User: How can a small protein grip a site where exposed hydrophobic side chains lie among charged ones, beside a strand whose backbone needs hydrogen-bond partners? The target is Rho GTPase activating protein at 15B from Spirurina, named by orthology to a fruit fly protein, and the sequence may cover only one domain.

Target: MRVCEAARNRPCFRDEASKGNFALFEMIKCGQLQRRVGLREKMKSMVTGRWLDWDPTDCFLLFKRDPQPFSFDQMYPFADDVKIAEPGSKSFSTAHLKLETGTTIVHYNKSMKQLNEWHVDDVLWFMDHETARKPPTSFTLTFILTKKSFKFKSKFIGYCIAFRDNNQRVQWLNSVLSSQLDFQALPSPLLQI

Starting minibinder: SFWRKFMSEDTLALLRASQEVVDEELAPNEVVLINVIDGKIYLGKMDDDGNITIIRYLGDLDD

Predicted structure:
């Protein structure tokens, strides 16, 4: 991966690397869901746009080491079958997820009929899942839609994806995070705690 | 309130402020918890299950 070599040779990346690998993490649902916060995200969008619609006592920030630096060398294509649950639903169904053109997420049912289409900048990805969700695998991501979810309260926040293994989950997460505007400025990926 | 001063800031400003509150290095599994509601910063320890135990109060999040 040439990003590490380029980062060492650029003055601004050298300064960032010398400060260590710390990042801010958004914790919601009493710490059950965790998301790395982008450097240019606004606190108002986080608190006023989401936390006040939930239970703000269940939401906080952590400053901690990001143990696995994000590898941002090139776009990672993704098209694969997953299990997915809709907001508020406990039922997981087979779906196909695809990252098209690097910025568009397309969601198909098992018959390959398109159900949803989202822009990567309109979605927030949390590790892992709410405990009560009981997904069919432990390799999960929970995501919410920033334009719709601020007014919606449900038993299960957002969609939950259960991947077949951790490699599939990591591939998806790296693909979508590397495509987001705010995360493209950070060399450290969001990984498990 | 105190945290409202950060409402218009990028999270980079909060990251830098958090770095200044925590000297240079956290021990393994140590985290800094920022309660945005009360504006207080705590040192905590995270176990392998992700549970956080507050160790001590570090201070308030300043402008």
């Amino acid at each position: 991966m040439r990003v590490c070599e380029a980062a060492r040779n650029r003055p601004c990346f050298r300064d960032e690397a010398s400060k260590g690998n710390f990042a801010l993490f958004e914790m919601i649902k009493c710490g059950q869901l965790q998301r790395r916060v982008g450097l240019r995200e606004k606190m108002k969008s986080m608190v006023t746009g989401r936390w006040l619609d939930w239970d703000p006592t269940d939401c906080f920030l952590l400053f901690k080491r990001d143990p696995q630096p994000f590898s941002f060398d090139q776009m990672y294509p993704f098209a694969d079958d997953v299990k997915i649950a809709e907001p508020g639903s406990k039922s997981f169904s087979t779906a196909h997820l695809k990252l098209e053109t690097g910025t568009t997420i397309v969601h198909y049912n098992k018959s390959m009929k398109q159900l949803n289409e989202w822009h990567v900048d309109d979605v927030l990805w949390f590790m892992d899942h709410e405990t009560a969700r009981k997904p069919p695998t432990s390799f999960t991501l929970t995501f919410i839609l920033t334009k719709k979810s601020f007014k919606f309260k449900s038993k299960f926040i957002g969609y939950c994806i259960a991947f077949r293994d951790n490699n599939q989950r990591v591939q998806w997460l790296n693909s979508v995070l590397s495509s987001q505007l705010d995360f493209q400025a950070l060399p450290s990926p969001l990984l498990q705690i | 309130s105190f945290w409202r001063k950060f409402m218009s800031e990028d999270t980079l400003a909060l990251l830098r402020a958090s770095q200044e509150v925590v000297d240079e290095e956290l021990a393994p599994n140590e985290v800094v918890l920022i309660n945005v509601i009360d504006g207080k910063i705590y040192l905590g320890k995270m176990d392998d299950d992700g549970n956080i135990t507050i160790i001590r109060y570090l201070g308030d999040l300043d402008d």

Model: This binder pairs a strand with the backbone of target Leu61 and Phe63, and lays a helix across target Leu24, Leu39 and Phe63. However plausible, all structures and binding effects here are predictions, not measurements.

User: What does tyrosine in place of the binder's Phe6 do?

Model: Predicted binding is about the same. The pose shifts, and this loop residue goes from grazing target Met43 to grazing Arg40, so neither ring seems to contribute much. The starting design remains the current lead.

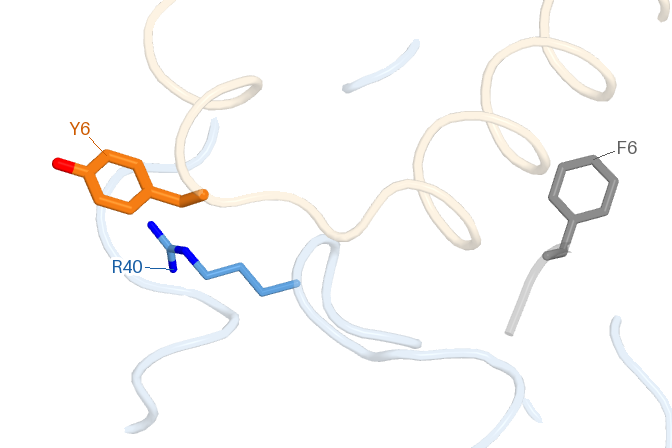
Tyrosine (orange) in place of Phe6 (gray) near target Arg40 (blue), with the old binder overlaid on the new pose. Only one of the repeated predictions is pictured each time, with dashes for its possible hydrogen bonds; the discussion ignores those that don't recur across predictions.

User: What about phenylalanine in place of Asp10 and methionine in place of Ser18?

Model: The design is expected to bind about as well, and is not kept. As the pose shifts, loop position 10 gives up salt bridges to target Arg40 and Lys42, while helix position 18 still meets target Phe63. The contacts don't explain why the loss carries no net cost.

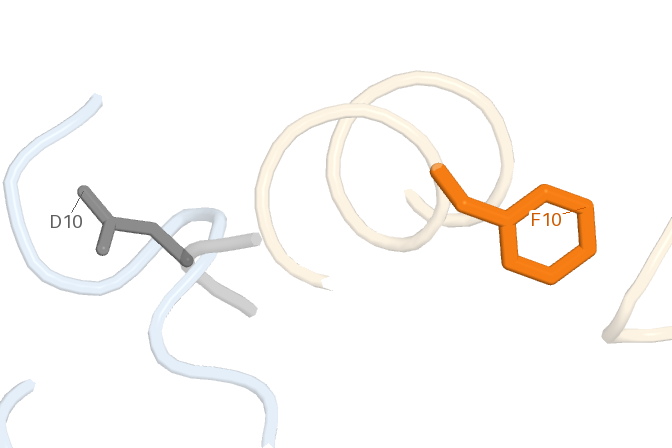
Phenylalanine in place of Asp10, with the old binder overlaid on the new pose and no target residue close enough to draw.

User: And lysine in place of Glu9, alanine in place of Ser18 and serine in place of Glu25?

Model: Expected binding holds level, so the current lead stays. In a shifted pose, loop position 25 loses its salt bridge to target Arg65, Lys9 gains a backbone hydrogen bond with target Met43, and Ala18 still reaches target Phe63. Gains and losses may cancel.

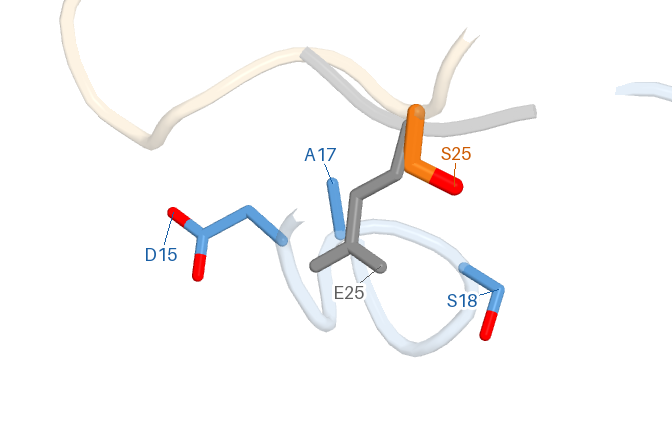
Serine in place of Glu25 near target Asp15, Ala17 and Ser18, with the old binder overlaid on the new pose.

User: How about leucine in place of Trp3 and leucine in place of Val32?

Model: This is expected to be a stronger binder, and becomes the current lead. In the loop, Leu3 brushes target Val47, where tryptophan has no stable partner. On the strand, Leu32 keeps valine's backbone hydrogen bond and packing with target Phe63. The pose shifts, adding hydrogen bonds from the binder's backbone to target Met43 and Arg65, but neither change can be credited alone.

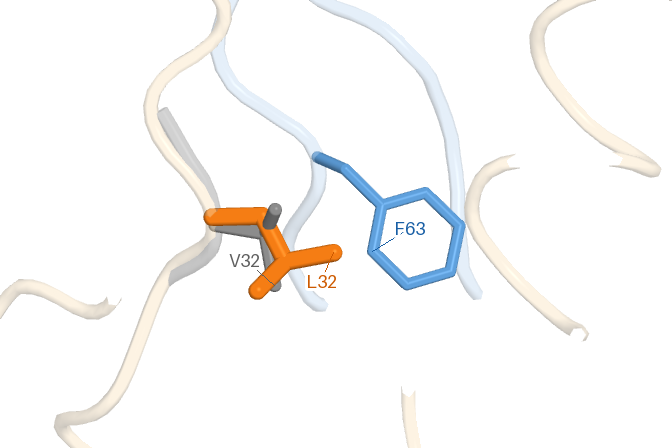
Leucine in place of Val32 beside target Phe63, with the old binder overlaid on the new pose.

User: What comes of isoleucine in place of Val22, aspartate in place of Glu30 and tryptophan in place of Met46?

Model: A far weaker binder is expected, and the design is dropped. In the current lead, helix residue Val22 grazes target Phe63, loop residue Glu30 has no lasting contact, and strand residue Met46 lies against target Lys64. Tryptophan might be too bulky there, but with no reliable pose for this design, that is a guess.

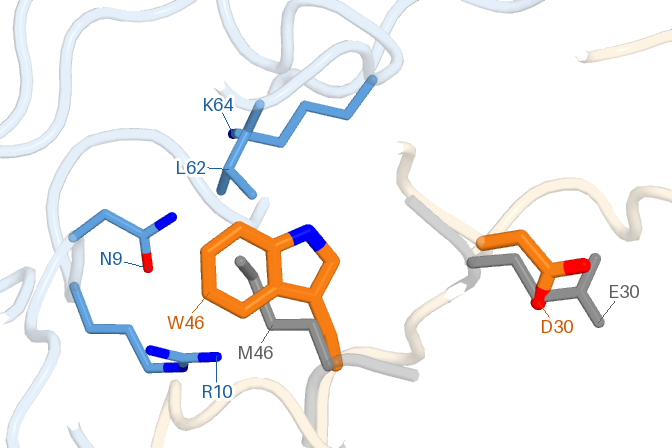
Tryptophan in place of Met46 and aspartate in place of Glu30, overlaid on the earlier pose near target Asn9, Arg10, Leu62 and Lys64.

User: Suppose the binder has alanine in place of Phe6, isoleucine in place of Leu33 and lysine in place of Asn35?

Model: It is expected to be a stronger binder, and all three changes carry forward. On the strand, Lys35 hydrogen-bonds to the backbone of target Thr57 and Cys59, which the shorter asparagine does not engage. Ile33 keeps target Phe60 but leaves Met1 and Leu62, and Ala6 loses a faint contact with target Met43. Lysine's reach is a plausible cause, though the pose shifts and no change is isolated.

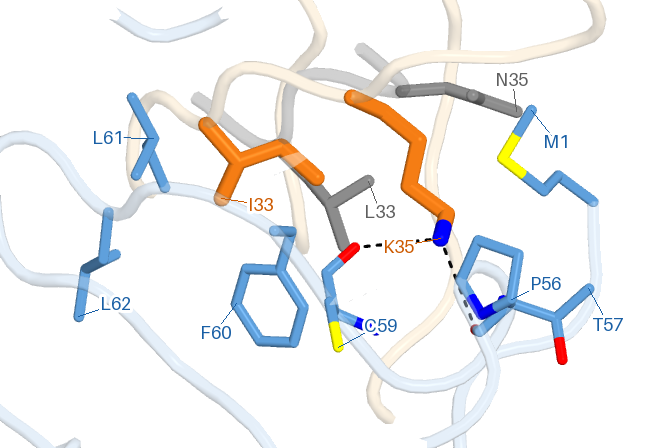
Isoleucine in place of Leu33 and lysine in place of Asn35, near target Met1, Thr57, Cys59 and Phe60.

User: What about valine in place of Ile34 and glutamate in place of Ile52?

Model: That is expected to be a weaker binder, so the current lead stands. Val34 keeps the strand's contacts with target Met43 and Leu61, while Glu52, on another strand, loses a light touch on target Met1. The pose shifts, and binder Leu15 leaves target Ala23 and Leu24. Poorer hydrophobic packing from either change may be responsible.

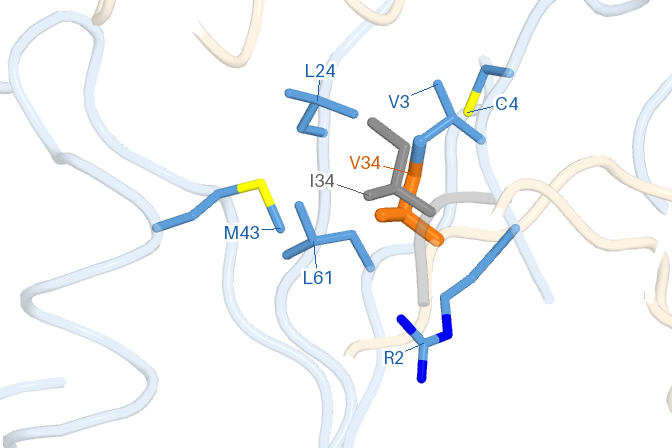
Valine in place of Ile34, with target residues including Leu24, Met43 and Leu61.

User: And valine in place of Leu32, on its own?

Model: The reversal is expected to give a stronger binder, now the current lead. Both residues make the same kinds of contact with target Phe63, but beta-branched valine generally suits strands better, which may explain it. The earlier paired gain may therefore owe more to Leu3, although the surrounding sequence now differs.

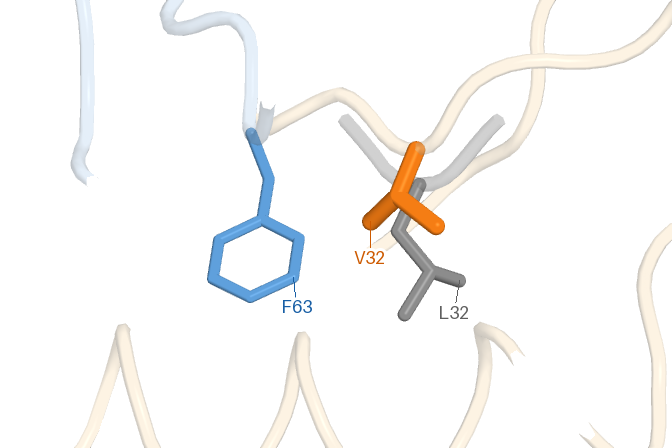
Valine in place of Leu32 beside target Phe63.

User: What does glutamate in place of Asp10 do?

Model: It leaves predicted binding much the same and is not adopted. Both acids hydrogen-bond to the backbone of target Met43. The longer glutamate also rests against target Lys42, apparently to little benefit.

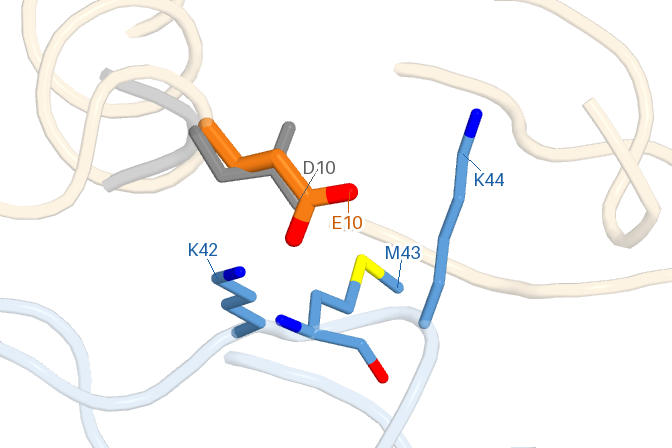
Glutamate in place of Asp10 near target Lys42, Met43 and Lys44.

User: How about glutamate in place of Val22 and leucine in place of Ile54?

Model: Neither a stronger nor a weaker binder is expected, and the current lead stays. Helix position 22 lets go of target Phe63, and strand position 54 of target Met1. A shift brings binder Thr11 and Leu14 onto that phenylalanine, perhaps compensating.

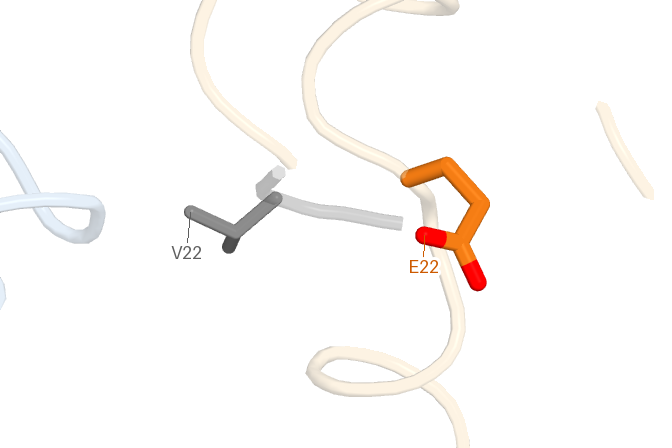
Glutamate in place of Val22, with the old binder overlaid on the new pose and no target residue close enough to draw.

User: And isoleucine in place of Leu3 with histidine in place of Gln19?

Model: Binding is expected to be similar, so neither is kept. Position 3 has no stable contact either way. On the helix, histidine lies against target Phe22 and Phe63 as glutamine does, so its ring seems to add little.

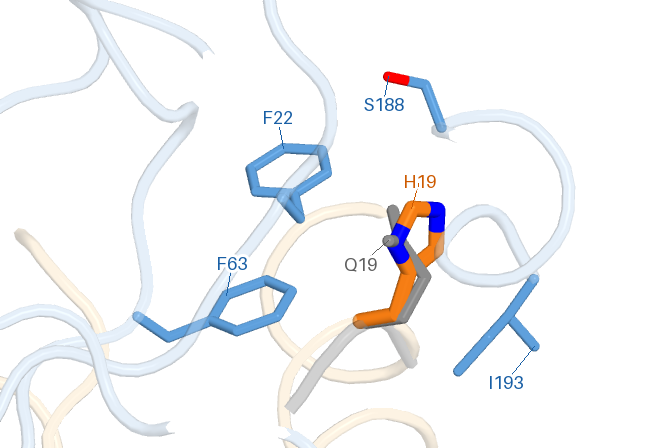
Histidine in place of Gln19 near target Phe22, Phe63, Ser188 and Ile193.

User: What happens with aspartate in place of Leu14 and threonine in place of Asp48?

Model: The design is expected to be a far weaker binder and is set aside. Helix position 14 loses its packing against target Leu24 and Met43, loop position 48 loses its salt bridge to target Arg14, and the binder adopts a different pose. Burying a carboxylate in that nonpolar patch is probably costly, but either loss could matter.

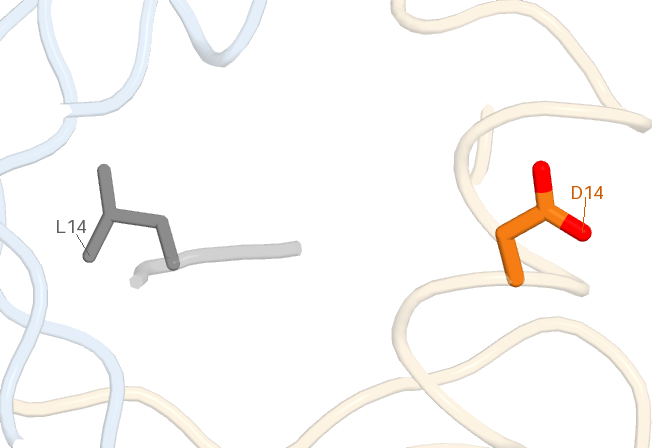
Aspartate in place of Leu14, with the old binder overlaid on the new pose and no target residue close enough to draw.

User: What about isoleucine in place of Thr11?

Model: A stronger binder is expected, and it becomes the current lead. This helix position trades a hydrogen bond to the backbone of target Glu41 for packing against target Val37 and Leu39. Isoleucine keeps threonine's branching but has an ethyl group where the hydroxyl would be, which likely suits those nonpolar neighbors.

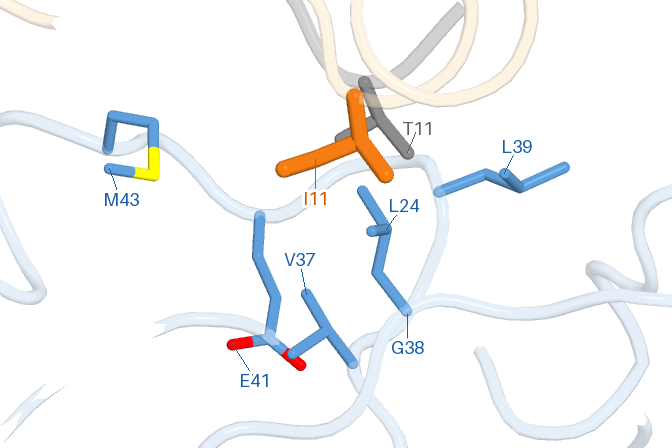
Isoleucine in place of Thr11 near target Val37, Leu39 and Glu41.

User: And tyrosine in place of the binder's Leu61?

Model: Expected binding is essentially unchanged, so leucine stays. Both loop residues cover target Met43, Lys44 and Val47. Tyrosine also reaches target Thr48, but leucine may already cover the useful surface.

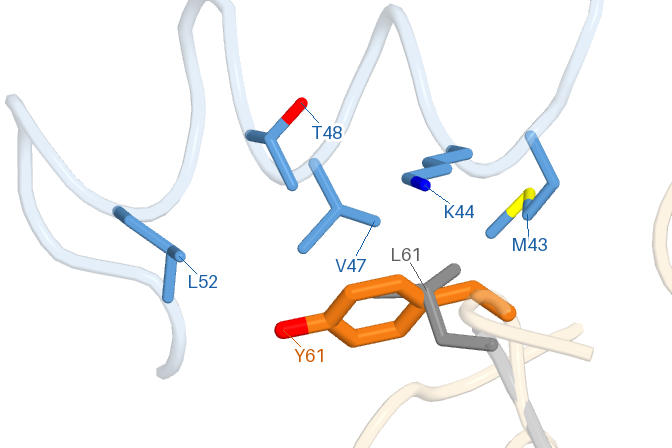
Tyrosine in place of binder Leu61 near target Met43, Lys44, Val47 and Thr48.

User: What of methionine in place of Leu14, leucine in place of Ile33 and methionine in place of Lys35?

Model: This is expected to be a comparable binder, and the current lead holds. Met14 keeps target Met43 but not Leu24, and Leu33 still meets target Phe60. Met35 exchanges hydrogen bonds to the backbone of target Pro56, Thr57 and Cys59 for packing against Thr57, suggesting those bonds are replaceable.

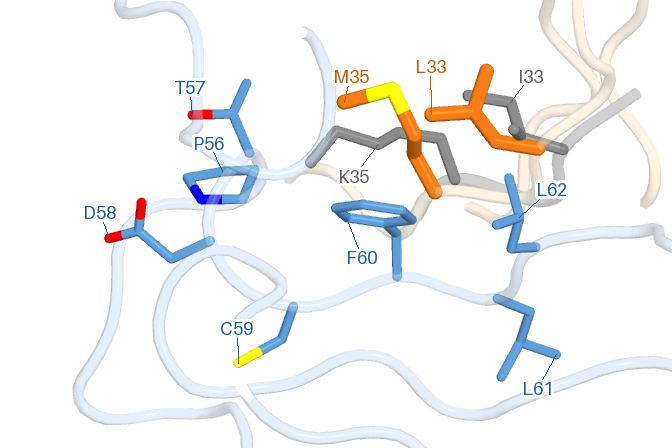
Methionine in place of Lys35 and leucine in place of Ile33, near target Pro56, Thr57, Cys59 and Phe60.

User: How about alanine in place of Ile11, asparagine in place of Lys35 and valine in place of Ile54?

Model: Together they are expected to make a weaker binder, and none is kept. In a different pose, Ala11 retains target Leu39 and gains a backbone hydrogen bond with Glu41, but loses Val37. Asn35 forfeits lysine's hydrogen bonds and only skims target Phe60, while Val54 leaves target Met1. All three side chains are shorter, so lost reach may be a shared cause.

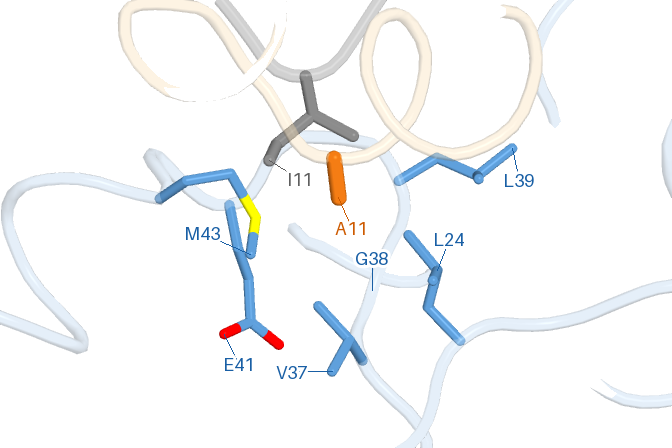
Alanine in place of Ile11 near target Val37, Leu39 and Glu41.

User: And threonine in place of Ile11, glutamine in place of Arg16 and arginine in place of Gln19?

Model: This is expected to be a weaker binder, and the current lead stays. Along the helix, Thr11 hydrogen-bonds to the backbone of target Gly38, Leu39 and Glu41, but no longer packs against Leu39. Gln16 makes a faint new contact with target Leu190, and Arg19 keeps target Phe22 and Phe63. Given isoleucine's benefit on its own, its removal is the likeliest cause.

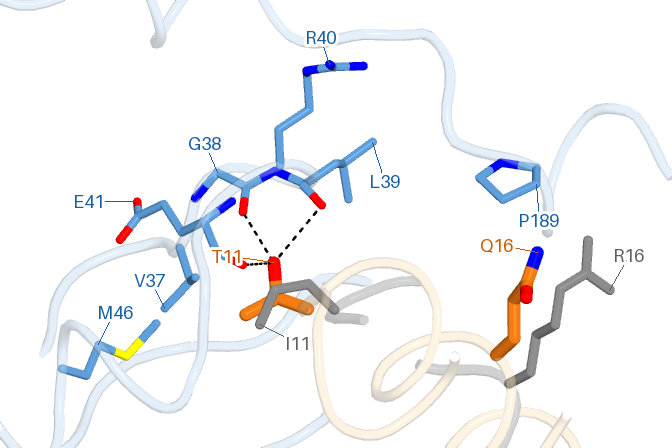
Threonine in place of Ile11 and glutamine in place of Arg16, near target Val37, Gly38, Leu39, Glu41 and Pro189.

User: Which design is best overall?

Model: The current lead, which is expected to be a far stronger binder than the start and has a confidently predicted interface. It carries leucine in place of Trp3, alanine in place of Phe6, isoleucine in place of Thr11, isoleucine in place of Leu33 and lysine in place of Asn35.

Its sequence: SFLRKAMSEDILALLRASQEVVDEELAPNEVVIIKVIDGKIYLGKMDDDGNITIIRYLGDLDD

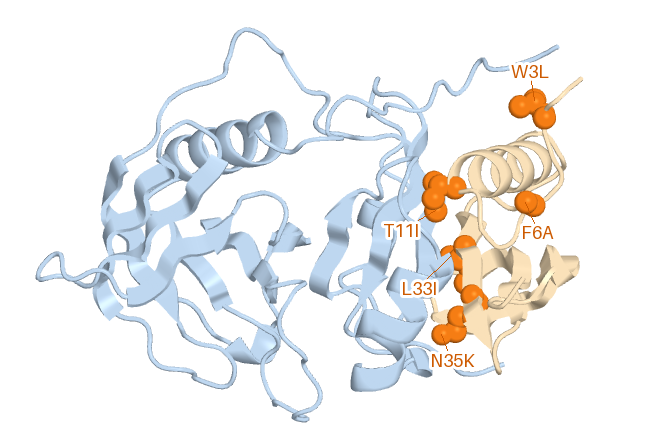
The whole final complex, with the target pale blue, the binder pale orange and side chains that differ from the start as orange spheres.

User: So what does this target want from a binder?

Model: The predictions favor a paired strand flanked by hydrophobic packing. Binder Val32 and Ile34 hydrogen-bond to the backbone of target Phe63 and Leu61, with valine preferred over leucine at 32. On the helix, they favor isoleucine at 11 against target Val37 and Leu39, and a nonpolar residue at 14 against target Met43. Binder Leu15, Ser18, Gln19 and Val22 gather around target Phe63, while binder Val36 and Leu61 cover target Val47.

Binder position 35 appears to suit a long side chain, either lysine or methionine. The best design also keeps Met46 against target Phe13 and Phe60, and Asp48 paired with target Arg14.

The cautions are less certain because they come from combined changes. The predictions disfavor designs with a small or polar residue at binder position 11, aspartate at 14 alongside loss of the acid at 48, a smaller residue at 34 alongside a charge at 52, and possibly tryptophan at 46.